Tuning an antibody Fv against holo-[acyl-carrier-protein] synthase

The target is holo-[acyl-carrier-protein] synthase from Clostridia, the enzyme that attaches a phosphopantetheine arm to acyl carrier protein.

Target sequence: MLIGADILDLERIKIIERKKSILCRLFTPLELESTVKLNYREKIITLGSMLAAKEAVAKALGTGFTDTIGTQDIQIIINENGERKIEFLNTAKSFADELGVTEAHLTIDTENKLVVALVALERGFFI

The binder is an antibody Fv, made of the variable domains of a heavy chain (HC) and a light chain (LC).

Starting design: VH: QVQLQQSGPDVVRPGVSVKISCKGSGYTFTDNAIHWVKQSHAKSLEWIGVIYPSVDLIKYNQKFKGKAAITVDKSSSTAYLELARLTSEDSAIYYCASGDNNGPLDYWGQGTSVTVSS VL: DIVLTQSPATLSVTPGDSVSLSCRASQTIEDRLHWYQQKSHESPRLLIKYATELESGIPSRFSGSGSGTDFTLSINSVETEDFGMYFCQQTMLLPFTFGAGTKLELK

A model of the two together, with the target as the first chain:
């Protein structure tokens, strides 16, 4: 079991949200498209939740964000029922497979101006 | 260079409708929202609504529901504002403006004057 | 609806004067306030976004300050090209709203 957590200040997201170039660097096109119809407060919370989740995943992988695994390589998907899921893309997919990751669990909580993300990655075999 | 070109002025009788066009160029049309703004004789500005073409998002100021209809033709990069059952109180300059659906209005069209006369 | 109250309604000045224009919101809008200039027979032009951020291409004599409910547009050493209408706009809650404007005119 690999575990990562992140706490994120939503005030940081308000600054990021105003700059399209920073948004496009930190978030995938699919993630950004999912936020277009949200009102301002919902958009800030959603972007913050996605970024906190990405950071928690990078910590659970043991790498953080590097030249090899960046924010574009970890995608947060919202299912039709509102459930948030982790999708490993590109180099992050290859690295997660090398670690034997079989399932990923994501929990996000928002309180006042903070977002907390907790990630647990299950592995298919024990060394 | 971003440009928003609006249709020319209209003088119309009460009770008819008018449709104003706003053609965008110099940017990817679907990357921004198009807002509509009314400027009346006292130079006051009123936000009418917004369309975000990429996801078919349309939001109206409740004051203009039943009066205004916002549409878009993506293939021609053109947004439209239709005003129904015109009265003298609808006489104003109407602007389109581009920006984020929750942000400032970065670029403005030249405005379209609508005059309702009996 | 969020009401934005601009004052003064008219401000008569001589070029070279420094001035401040006020915009007050009926409830907190954080920094979601934007300033526009409209010269005679022209469309509005974005000057300041998010209360304090100067739009690209706008002269540095313009500045914005404030947050929450009280906001100020400042013009340091007014030039003849600055005369016209100034509007504030909030984008915190729908419907987005504008102030009634301040007219900056030659004394």

The site is mostly helical and rich in charge. One stretch presents K14, E17, R18 and K20. Another runs from E33 to K43, with V36 and Y40 flanking a short loop of K37, L38 and N39. Binder residues always carry HC or LC here, while target residues have no prefix, and numbering is sequential along each chain.

All structures and outcomes come from computer modeling, so they are predictions, not measurements. Each trial makes its swaps in the baseline, the best design so far, and is compared with it.

Trial 1. What happens when HC Y52A trims a tyrosine in CDR-H2 to alanine? Result: the design ranks about the same, and the baseline stays. The tyrosine rests against V36, which the alanine hardly reaches. Meanwhile HC L57 picks up contact with V36 and HC V55 with E33, so these neighbors may make up for the missing ring.

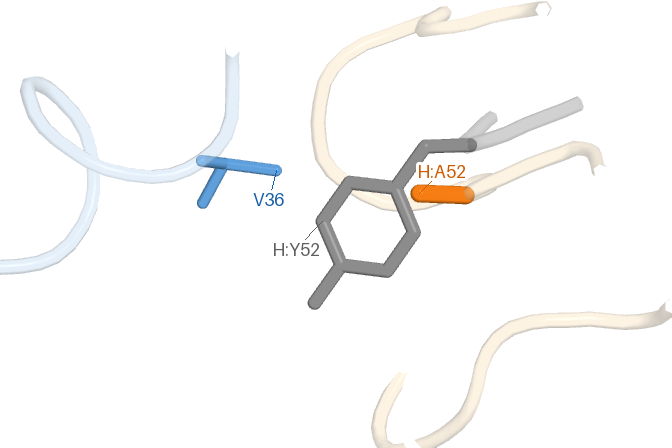
HC Y52A beside V36, with the old side chain in gray, the new one in orange and the target in blue. Each close-up shows one of several predicted models, with close polar atoms joined by dashes; the text counts only contacts that most of the models share.

Trial 2. How does LC T91S, which removes a methyl group in CDR-L3, fare? Result: predicted binding is essentially unchanged, and the swap is not kept. Neither threonine nor serine holds a lasting contact with the target. Elsewhere, HC V55 meets E33 and HC L57 meets V36, while HC N102 loses its hydrogen bond to the L38 backbone, shifts that may offset one another.

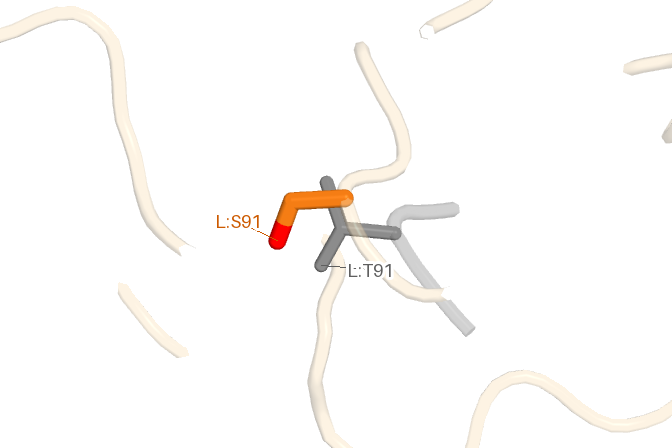
LC T91S, with no target residue near enough to be drawn.

Trial 3. What comes of pairing HC L57Y in CDR-H2 with LC R32S in CDR-L1? Result: the pair is expected to reduce affinity and is dropped. In the baseline, HC L57 lies against K37, while LC R32 forms a salt bridge with E17 and leans on Y40. The variant cannot be placed reliably, so its contacts are unknown. Serine lacks the charge and reach for that bridge, a plausible cost, but the two swaps cannot be judged separately.

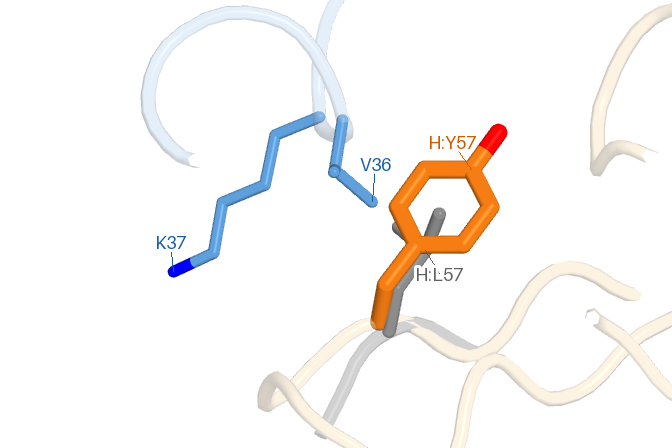
HC L57Y with target residues V36 and K37.

Trial 4. What does a histidine ring do in CDR-H3, through HC N102H? Result: the swap is predicted to boost binding, and this design becomes the baseline. The asparagine hydrogen-bonds to the L38 backbone. The histidine bonds to the Y40 backbone instead and also sits against N39 and Y40, so it may help by adding surface while remaining polar.

The surroundings shift too. HC N32 and the backbone of HC D31 gain hydrogen bonds to K20, and HC L57 reaches V36. HC D100 gives up a salt bridge with K43 but escapes the like charge of E17.

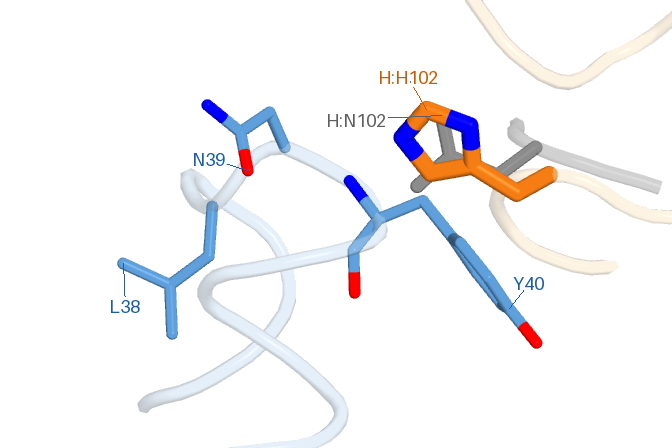
HC N102H with target residues L38, N39 and Y40.

Trial 5. How does the neighboring position respond to HC N101W? Result: the design ranks far worse and is set aside. HC N101 hydrogen-bonds to the V36 backbone, which places it close to the target's main chain. No trustworthy pose emerges with tryptophan, so it is only an inference that its double ring is too bulky for this spot.

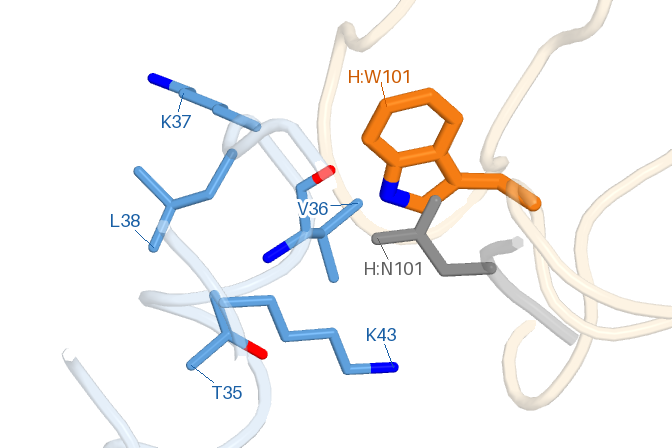
HC N101W overlaid on the baseline pose, with target residues T35, V36, K37, L38 and K43.

Trial 6. What follows when LC Y50G removes a side chain from CDR-L2? Result: affinity is expected to fall sharply, so the tyrosine stays. Its ring lies against R18, and aromatic faces generally suit the flat, charged end of arginine. Glycine offers no such surface and may also loosen the loop, although the variant's pose is too uncertain to confirm either idea.

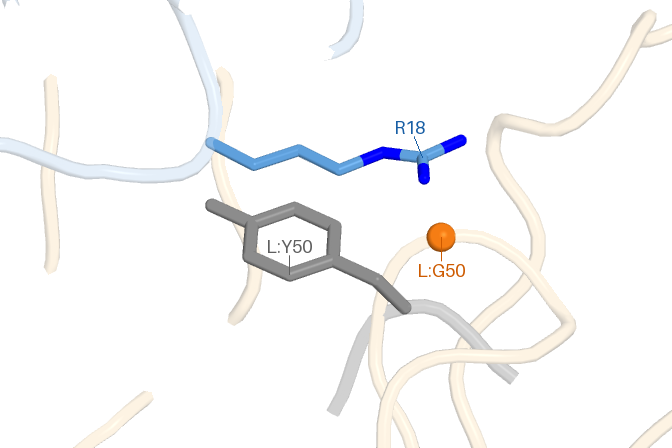
LC Y50G with target residue R18.

Trial 7. Where do two conservative swaps, HC Y52F and HC D100E, leave the design? Result: it ranks about level with the baseline, and neither is carried forward. Phenylalanine covers V36 as tyrosine does, suggesting that the hydroxyl matters little. In CDR-H3, HC D100 now has a salt bridge with K20, whereas the longer glutamate merely rests against that lysine. HC K59 also gains packing against K37, so small gains and losses may cancel.

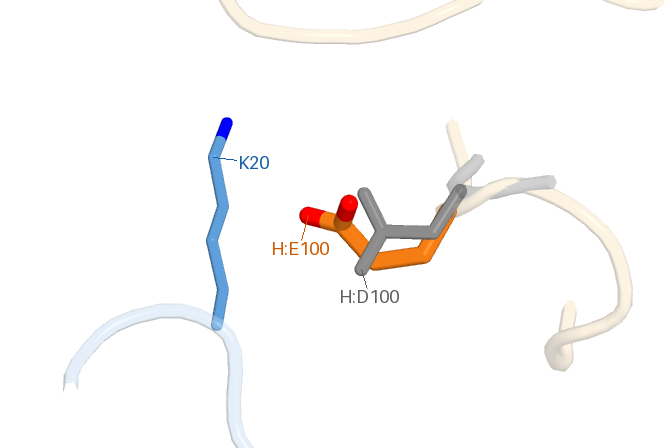
HC D100E with target residue K20.

Trial 8. What is the effect of trading charge for an aromatic ring with LC R32F? Result: the swap is predicted to diminish binding greatly and is discarded. Although it lies near the like-charged R18, the baseline arginine bridges to E17 and both touches and hydrogen-bonds to Y40. The variant has no dependable pose. Phenylalanine can supply neither polar interaction, which probably accounts for the loss.

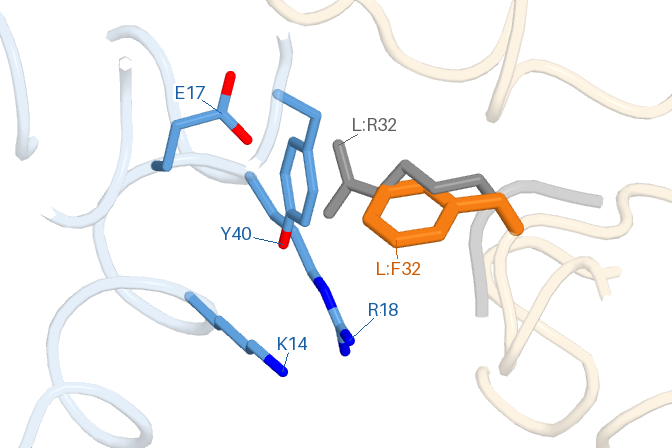
LC R32F with target residues K14, E17, R18 and Y40.

Trial 9. How does HC K59W in CDR-H2 play out? Result: it is expected to hurt, and the baseline holds. The flexible lysine hydrogen-bonds to the backbone of K37, while the tryptophan only grazes that residue. HC V55 also loses contact with V36. The larger side chain seems to surrender a polar contact without finding useful packing in return.

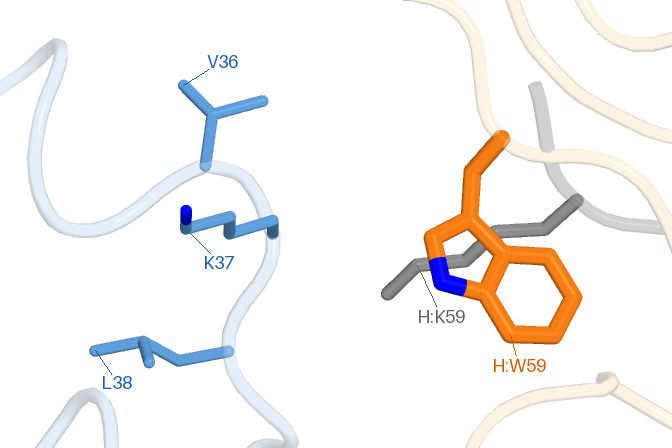
HC K59W with target residues V36, K37 and L38.

Trial 10. What changes when LC L94Y puts a tyrosine in CDR-L3? Result: the design ranks better and takes over as the baseline. The leucine has no consistent contact with the target, and the tyrosine only brushes V36 and L38. Elsewhere, HC N101 gains hydrogen bonds to K43 through its backbone and side chain, while LC R32 loses its hydrogen bond to Y40. The tyrosine's own contacts hardly explain the gain, which may be indirect.

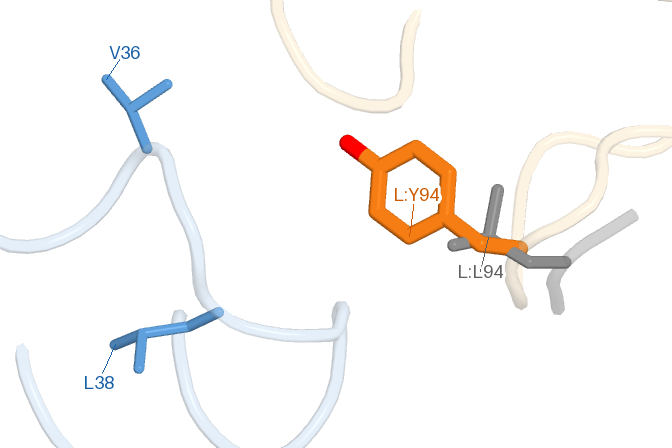
LC L94Y with target residues V36 and L38.

Trial 11. What if LC R32L and LC M92K move a positive charge from CDR-L1 to CDR-L3? Result: together they are expected to reduce affinity severely, and both are rejected. The leucine still touches Y40 but cannot bridge to E17. LC M92 nestles against Y40 and R41, whereas the lysine finds no stable partner, perhaps because R41 repels it. Hydrogen bonds from HC N101 to K43 and from HC H102 to the Y40 backbone also vanish. Either swap, or both, could be responsible.

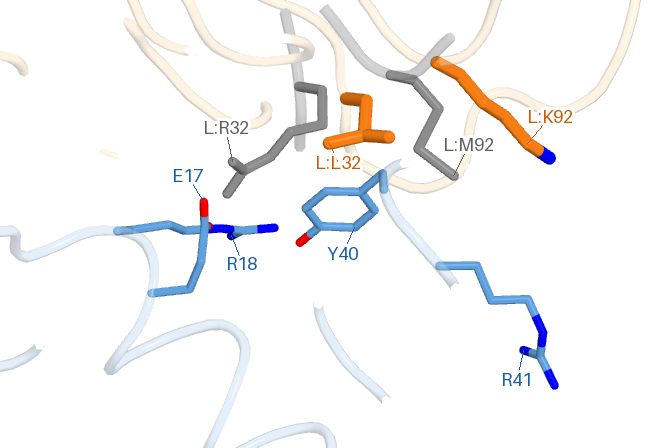
LC R32L and LC M92K with target residues E17, R18, Y40 and R41.

Trial 12. How does CDR-H3 take a small, branched side chain in HC N101T? Result: the variant ranks worse and is not adopted. The threonine sits against V36 but lacks the asparagine's hydrogen bonds to the V36 backbone and K43. LC Y94 settles against L38 and N39, and its backbone bonds to N39, yet in this design the new contacts apparently fall short of the old.

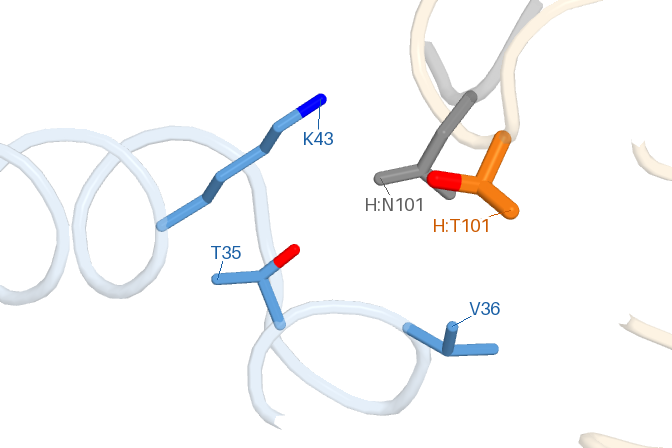
HC N101T with target residues T35, V36 and K43.

Trial 13. What do HC L57T and HC N101P do together? Result: they are expected to enhance affinity, and both enter the baseline. HC T57 keeps the leucine's contacts with V36 and K37, and adds packing and a hydrogen bond with E33. HC P101 rests on V36 and gives up the same hydrogen bonds lost in trial 12, so those bonds are not indispensable.

Next door, HC H102 leaves N39 and Y40 to lie against V36 and bond to the backbones of T35 and V36. Proline may shape the loop in a way that threonine does not, or the E33 contact may drive the gain. Neither swap is tested alone, so the credit belongs to the pair.

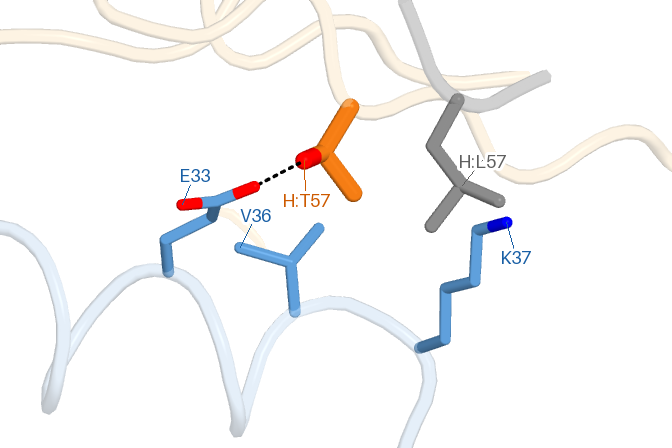
HC L57T with target residues E33, V36 and K37.

Trial 14. What happens when LC R32G removes the positive side chain that sits near R18? Result: the design ranks far worse, and the arginine is retained. Glycine ends the like-charge encounter but also forfeits the E17 bridge and the Y40 contact, and LC E53 loses its salt bridge with R18. New contacts from HC H102 to Y40, LC D31 to K14 and LC Y94 to N39 evidently do not compensate.

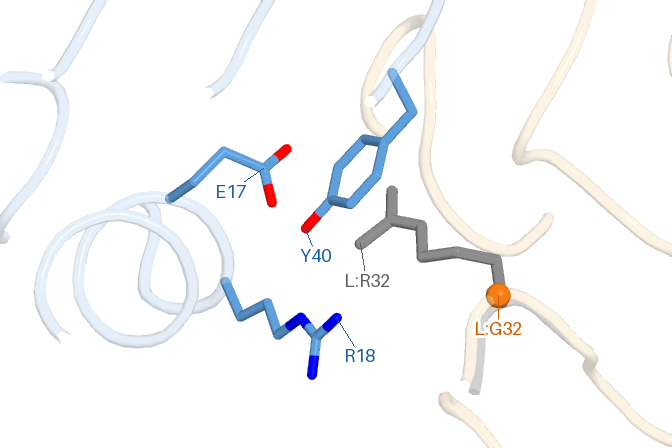
LC R32G with target residues E17, R18 and Y40.

The best design overall is that of trial 13, which carries HC L57T, HC N101P, HC N102H and LC L94Y. It ranks far better than the start, and its interface is modeled with confidence.

Final design: VH: QVQLQQSGPDVVRPGVSVKISCKGSGYTFTDNAIHWVKQSHAKSLEWIGVIYPSVDTIKYNQKFKGKAAITVDKSSSTAYLELARLTSEDSAIYYCASGDPHGPLDYWGQGTSVTVSS VL: DIVLTQSPATLSVTPGDSVSLSCRASQTIEDRLHWYQQKSHESPRLLIKYATELESGIPSRFSGSGSGTDFTLSINSVETEDFGMYFCQQTMLYPFTFGAGTKLELK

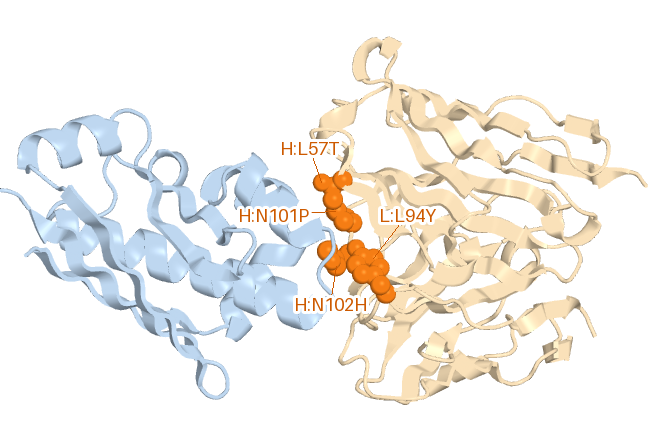
The whole final complex, with the target in pale blue, the binder in pale orange and the side chains that differ from the start as orange spheres.

So what does this target want from a binder? Along the stretch from K14 to K20, the predictions favor arginine at LC 32, long and charged enough to pair with E17 while touching Y40, and tyrosine at LC 50 against R18. Acidic residues surround them in the final model, though none is tested by a swap: LC E30 pairs with K14 and R41, and LC D31 and LC E53 with R18.

From E33 to K43, the predictions favor side chains that combine packing with hydrogen bonding, often to the target's backbone. Histidine at HC 102 ends up bonding to the T35, V36 and L38 backbones and to K43. Tyrosine at LC 94 ends up bonding to the V36 backbone and lying against K37 and L38. Threonine at HC 57 and proline at HC 101 are favored as a pair, methionine at LC 92 covers Y40 and R41, and HC 52 appears tolerant.

The predictions argue against replacing LC R32, since every variant without it ranks lower, and against stripping LC Y50 to glycine. They also disfavor tryptophan at HC 59 or HC 101, and threonine at HC 101 as a lone swap.